Interviewer: The target is 4a-hydroxytetrahydrobiopterin dehydratase from Celerinatantimonas, and the binder is an 82-residue minibinder.

Target sequence: MAKNEQIKANALDQSQISQLLSHLDHWQLQQVDNASRLVKKYRCTQFADAMLLANQIANMAQLENHHPRLTIQSQWVQVVWWSESCQGLTEMDFIMAARCDELAERNVG

Starting design: GYVAELDKEGRRVTVRPASGGAPLFSVTLDPRNARRNARTLRILAGSPLFEDPEFREEVLRRIREIDPELADRVERKLREAQ

Here is the predicted structure of the unmutated complex.
């Protein structure tokens, strides 16, 4: 595992979250125990496509040492980002969300 | 303040407190993927970390070594947001 797994960033406040969220496409906020998480569901044609996208996201998460919750179903992948170290959202969560969108765009098939 | 470190291959930028300690974040940039880099930096440019002008210049300087056009674009966006 990468040495950066214990990154200690401060959680963003609601104004900062709103500002950064404007740079993302169709990501939603989910509240869990008064902490915000970023959530998006990607529609896929079939289960194999959903698994491919999920694996690409997993490889990216390992590279960046920042991991999401992934839920894989027959025709969609749900991705959830948050920062456990601060029990909220950091800039890294938004960067990873944007990279998920990039991976999803590449998987047109 | 904060310092930005670029690894030897110019692929990973790590930001940490100048006083030392754990990094605030670490993210890869891909010299062959300007679009990904631009998206990453646009998000960072909107973050509270980049409100510090000395830190902002340090990060832009490091990125200019990898992708000068990207650094110029980000710098323009930051000035427009003033």
């Amino acid at each position: 595992m990468a040495k950066n797994e214990q990154i200690k960033a401060n959680a963003l406040d609601q104004s900062q979250i709103s500002q950064l969220l404007s740079h993302l496409d169709h990501w939603q906020l989910q509240q869990v125990d008064n902490a915000s998480r970023l959530v998006k569901k990607y529609r896929c044609t079939q289960f194999a496509d959903a698994m491919l996208l999920a694996n690409q996201i997993a490889n990216m998460a390992q590279l960046e040492n920042h991991h999401p919750r992934l839920t894989i179903q027959s025709q969609w992948v749900q991705v959830v980002w948050w920062s456990e170290s601060c029990q909220g959202l950091t800039e890294m969560d938004f960067i990873m969300a944007a990279r998920c969108d990039e991976l999803a765009e590449r998987n047109v098939g | 303040g904060y310092v930005a470190e670029l690894d030897k291959e110019g692929r990973r930028v790590t930001v940490r407190p100048a006083s030392g300690g754990a990094p605030l974040f670490s993210v890869t940039l891909d010299p062959r993927n300007a679009r990904r880099n631009a998206r990453t930096l646009r998000i960072l440019a909107g973050s509270p970390l980049f409100e510090d002008p000395e830190f902002r210049e340090e990060v832009l300087r490091r990125i200019r070594e990898i992708d000068p056009e990207l650094a110029d674009r980000v710098e323009r966006k930051l000035r427009e947001a003033q």

How does it sit?

Designer: The binder's first helix lies against target F94, I95, A98 and R99, and the following loop reaches target E91. Its second and third strands meet target L63 and E64. All structures and outcomes here are computed predictions, not measurements. Each variant is compared with the incumbent, the best design so far.

Interviewer: Does I43L strengthen the binder's hold on the target?

Designer: No, predicted binding gets much weaker. I43, in the first helix, packs against target F94 and I95; with leucine, no reliable pose emerges. Both are hydrophobic, so shape probably matters.

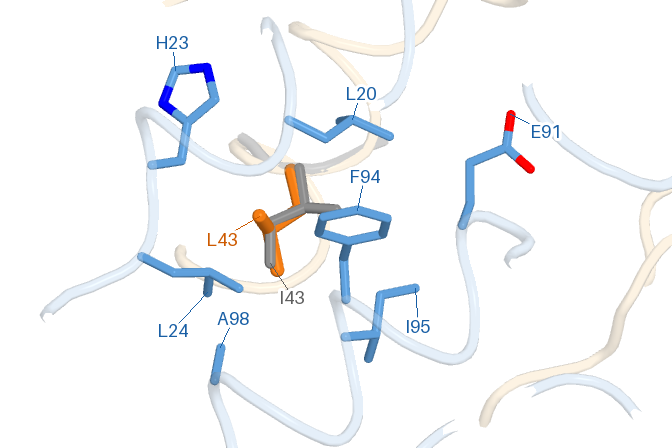
I43L near target F94 and I95, with the old side chain gray, the new one orange and target residues blue. Here and below, any dashes link polar atoms that lie close in one sampled model; the text goes by what most predictions agree on, which may be fewer bonds.

Interviewer: Say we put T28Q into the binder. Gain, loss or no real change?

Designer: A predicted loss. T28, on the third strand, nestles against target L63 and E64 and hydrogen-bonds to E64 and R99. Glutamine keeps the backbone hydrogen bonds but loses the side-chain ones and the packing, perhaps because it is too long.

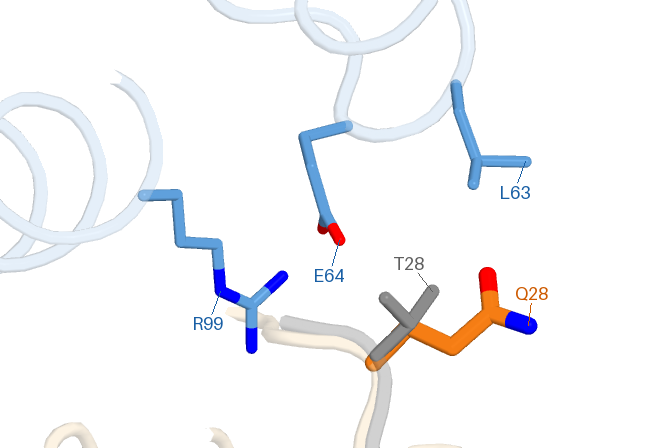
T28Q with target L63, E64 and R99.

Interviewer: Does S47H reduce affinity?

Designer: Yes, predicted affinity falls sharply. S47, in the loop after the first helix, sits against target E91 and hydrogen-bonds to it. Histidine leaves the placement uncertain; its ring may not fit where a small hydroxyl does.

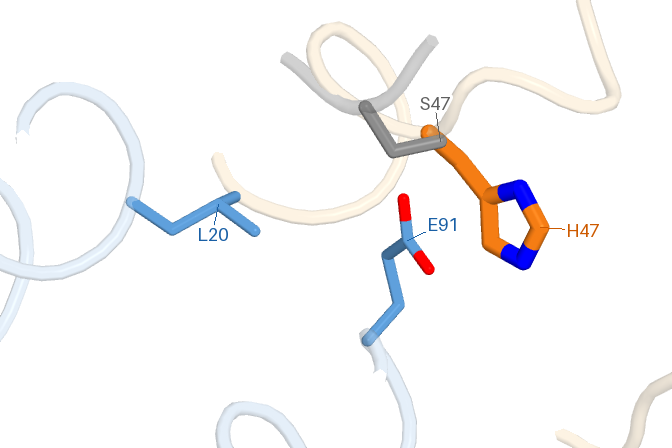
S47H with target L20 and E91.

Interviewer: Is P48L an improvement?

Designer: No, a large predicted regression. This loop proline rests on target L12 and Q16, whereas the leucine variant has no convincing pose. Proline restricts the backbone, so it may also shape the loop.

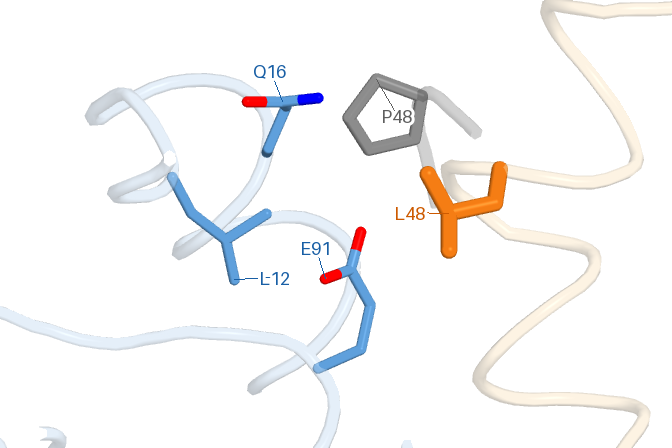
P48L with target L12, Q16 and E91.

Interviewer: Does S47R tighten the hold?

Designer: No, modelled binding is far weaker. Arginine could in principle pair with target E91, but serine's hydrogen bond gives way to an uncertain pose. As with histidine, bulk is the likely problem.

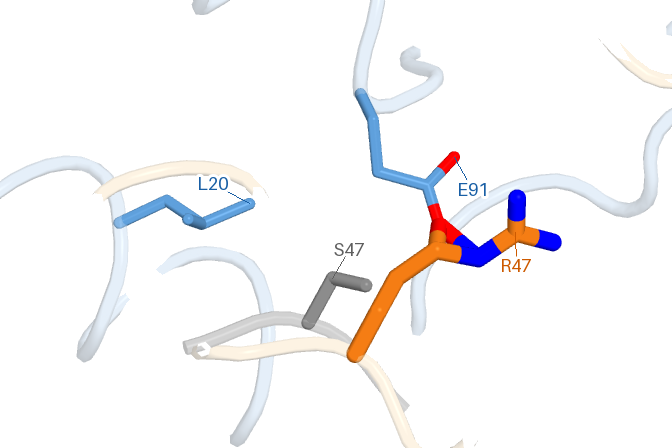
S47R with target L20 and E91.

Interviewer: Suppose we make I43T. Gain, loss or neither?

Designer: A large predicted loss, with no dependable pose. Threonine branches like isoleucine but is smaller and polar. Taken with leucine, this suggests target F94 and I95 need both isoleucine's shape and its hydrophobic bulk.

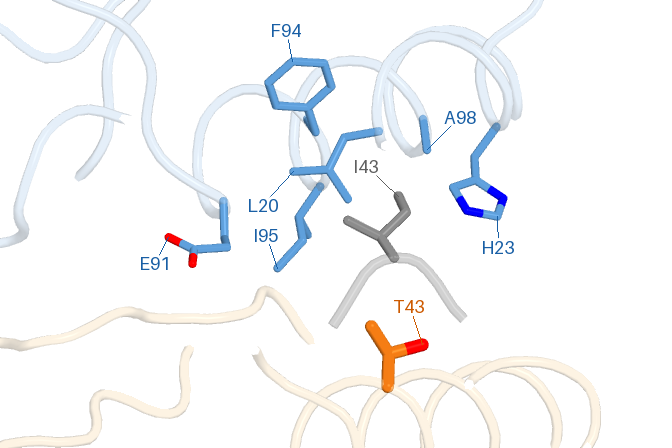
I43T laid onto the earlier design's pose, near target F94 and I95.

Interviewer: Does T28K lower affinity?

Designer: Yes, predicted affinity decreases. Threonine's close contacts give way to an unsettled pose. Lysine might suit target E64, but R99 is also near, and like glutamine it may be too long.

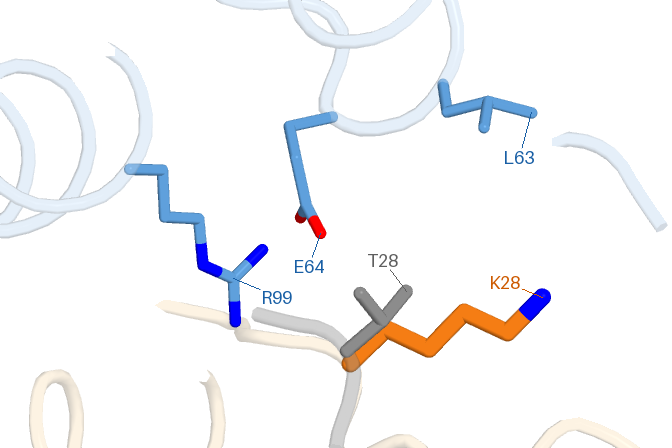
T28K with target L63, E64 and R99.

Interviewer: Does the S26N variant bind better?

Designer: No, a predicted regression. S26, on the third strand, only grazes target E64 and M92. Asparagine does likewise and also brushes I7, which doesn't explain the decline.

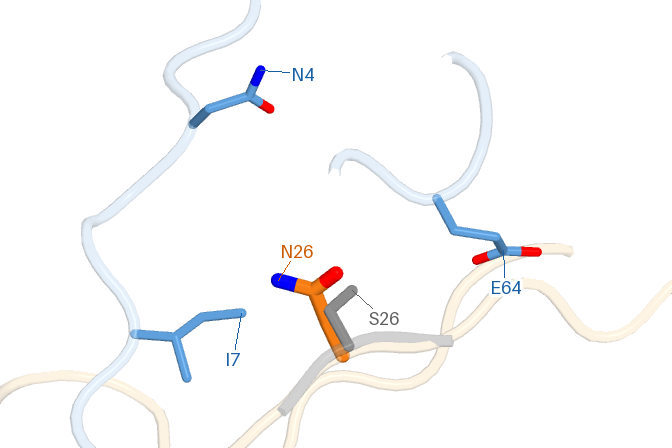
S26N with target N4, I7 and E64.

Interviewer: Does R62A strengthen binding?

Designer: Yes, it is predicted to, and this variant becomes the incumbent. Neither arginine nor alanine makes lasting target contact from this spot in the second helix. Elsewhere, binder T28 loses its side-chain hydrogen bond to target R99. The contacts don't account for the gain.

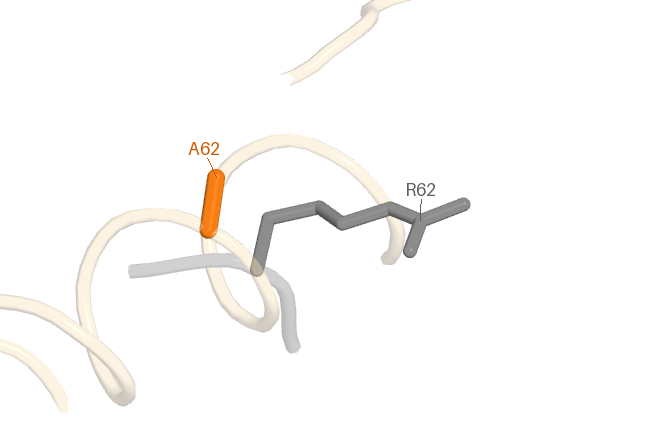
R62A, with no target residue close enough to draw.

Interviewer: Say we add F25A. Gain, loss or no real change?

Designer: A large predicted loss. F25, on the third strand, only skims target M92, yet alanine leaves no trustworthy pose. The ring may support the binder's own fold.

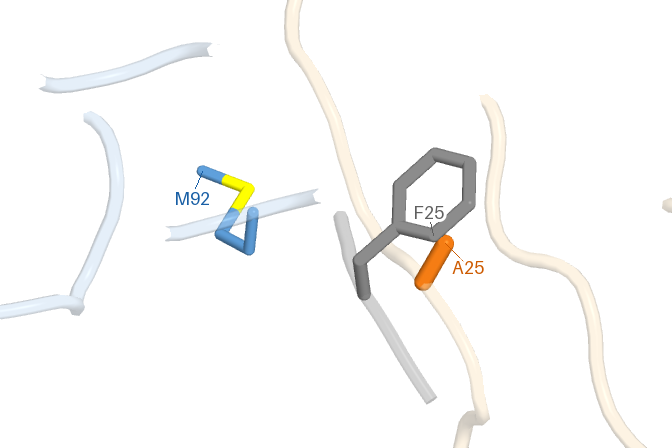
F25A with target M92.

Interviewer: Does L29E reduce affinity?

Designer: Yes, computed affinity drops steeply. L29, just past the third strand, scarcely meets target R99. Glutamate offers an opposite charge, but the placement becomes doubtful, possibly because the binder needs leucine for internal packing.

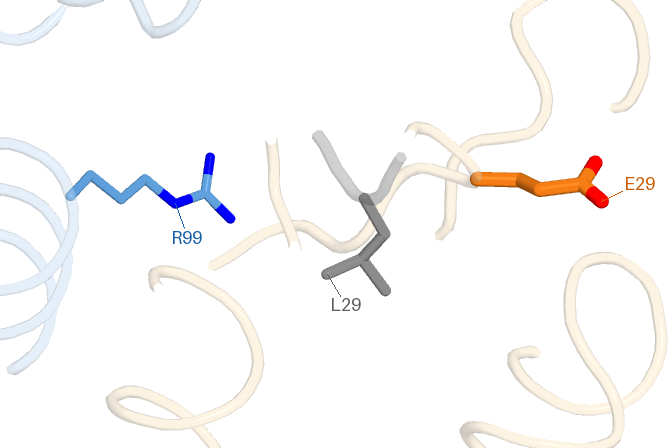
L29E laid onto the earlier design's pose, near target R99.

Interviewer: Is T40L an improvement?

Designer: No, a major predicted regression. T40, in the first helix, lies against target I95 and hydrogen-bonds to R99. Leucine is bulkier, lacks the hydroxyl and yields no reliable pose.

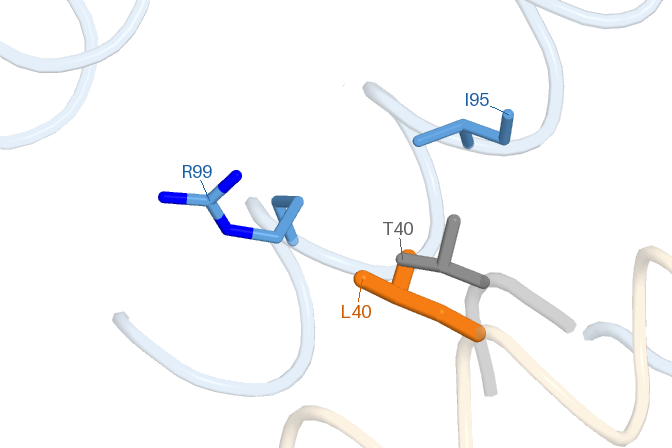
T40L with target I95 and R99.

Interviewer: Does R12V strengthen the hold?

Designer: No, predicted binding weakens greatly. From the second strand, R12 forms a salt bridge with target E64 and a hydrogen bond to the backbone of L63. Valine's side chain can do neither, and the pose becomes uncertain.

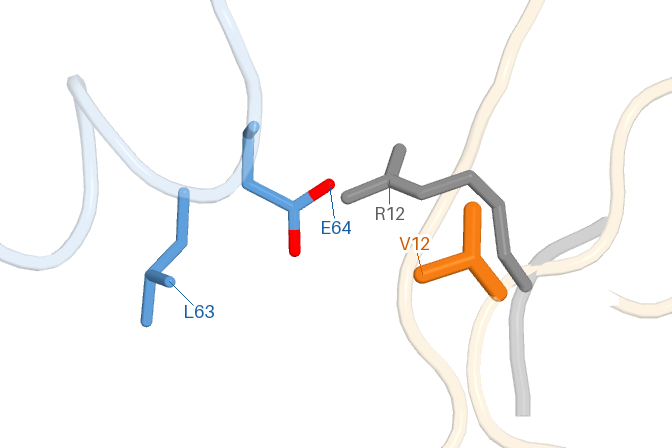
R12V with target L63 and E64.

Interviewer: And T40Q: gain, loss or neither?

Designer: A large predicted loss. Glutamine can hydrogen-bond, yet it gives no convincing pose either. The space beside target I95 and R99 seems to call for threonine's compactness.

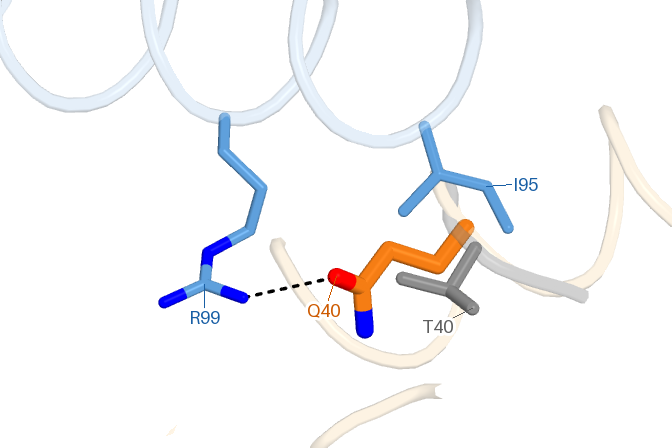
T40Q with target I95 and R99.

Interviewer: Does L49N lower affinity?

Designer: Yes, expected affinity falls a long way. This loop leucine leans on target E91; with asparagine, no clear placement emerges. Its hydrophobic bulk may steady the loop against the target.

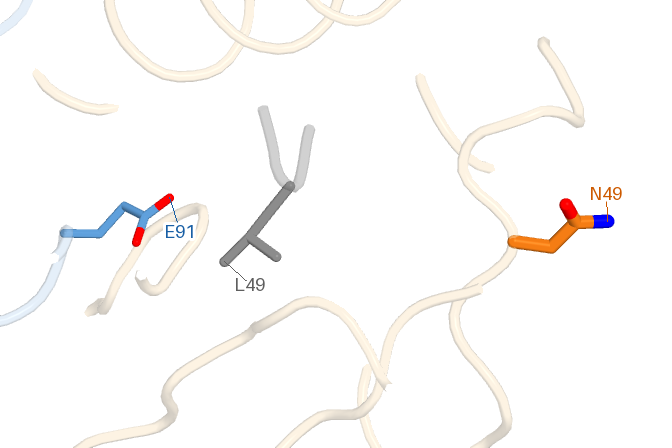
L49N laid onto the earlier design's pose, near target E91.

Interviewer: Does the R12L variant improve binding?

Designer: No, a large predicted regression, without a dependable pose. Leucine is longer than valine but equally unable to pair with target E64 or the L63 backbone, so arginine's charged tip probably matters.

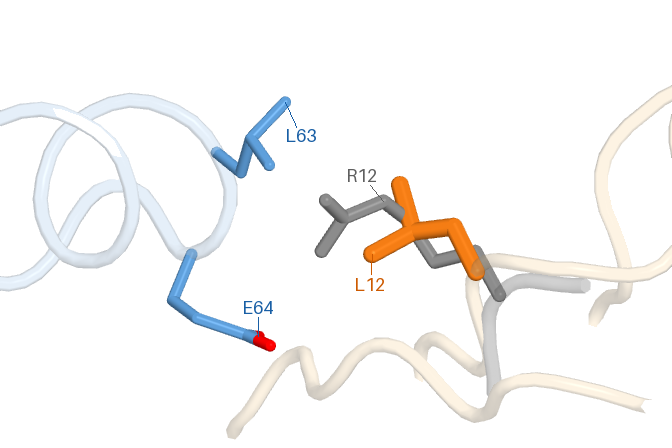
R12L with target L63 and E64.

Interviewer: Does N33W strengthen binding?

Designer: No, modelled binding is much weaker. N33, in the loop before the first helix, hydrogen-bonds to target E102. Tryptophan leaves the pose unresolved, perhaps by crowding this charged patch.

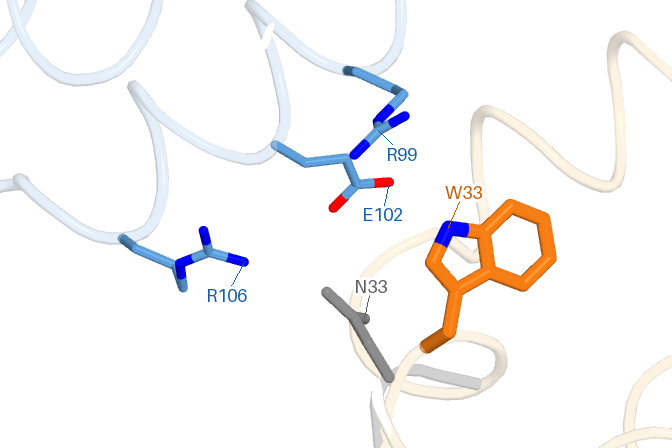
N33W with target R99, E102 and R106.

Interviewer: Say we introduce L24V. Gain, loss or no real change?

Designer: A large predicted gain, making this the incumbent. In the previous incumbent, binder L24 on the third strand packs against target N10; valine only brushes I7, K8 and A9. Its neighbors gain, though: binder P23 now rests on target I7 and forms a backbone-to-backbone hydrogen bond with K8. Binder F25 takes up contact with target I95, while binder L44 loses it. The smaller, strand-friendly valine may let the target's N-terminal loop settle alongside.

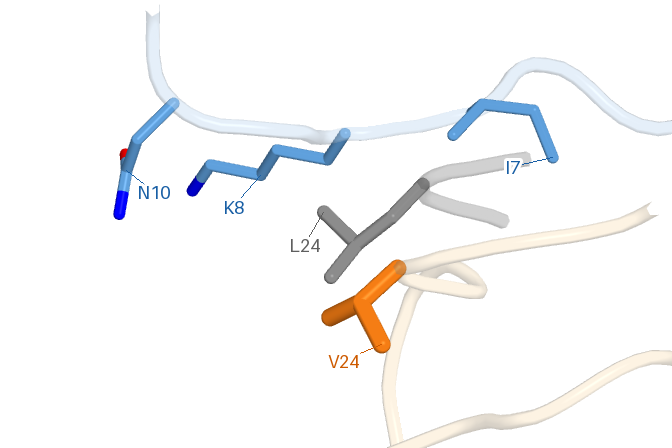
L24V with target I7, K8 and N10.

Interviewer: Which design is best overall?

Designer: The one carrying R62A and L24V. It is predicted to bind far better than the start, with a confidently modelled interface.

Final design: GYVAELDKEGRRVTVRPASGGAPVFSVTLDPRNARRNARTLRILAGSPLFEDPEFREEVLRAIREIDPELADRVERKLREAQ

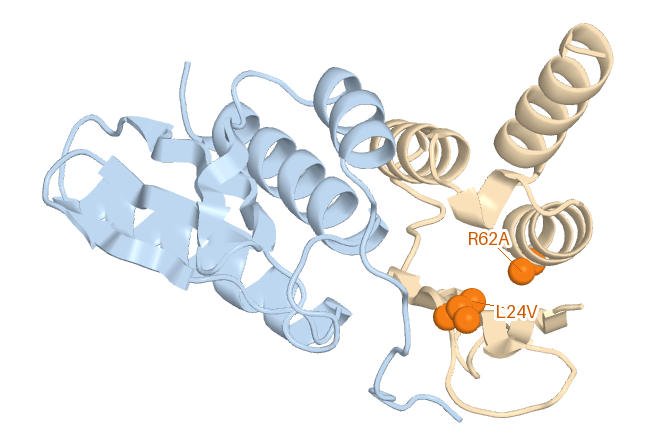
The final complex, target pale blue and binder pale orange, with side chains that differ from the start as orange spheres.

Interviewer: What does this target want from a binder?

Designer: The predictions favor isoleucine at binder position 43 against target F94 and I95, and compact threonines at 28 and 40, beside target E64 and I95 respectively. They favor arginine at 12 for target E64 and asparagine at 33 for target E102. In the loop, they prefer a small serine at 47 and leucine at 49 against target E91, with proline at 48 on target L12 and Q16. Valine at 24 appears to help its neighbors engage the target's N-terminal loop, and alanine at 62 helps for unclear reasons.

They disfavor enlarging the small polar residues, even when the new charge looks complementary, and replacing binder R12 with a hydrophobic residue. They also argue for keeping binder F25, S26 and L29, since a residue with little target contact is not necessarily free to change.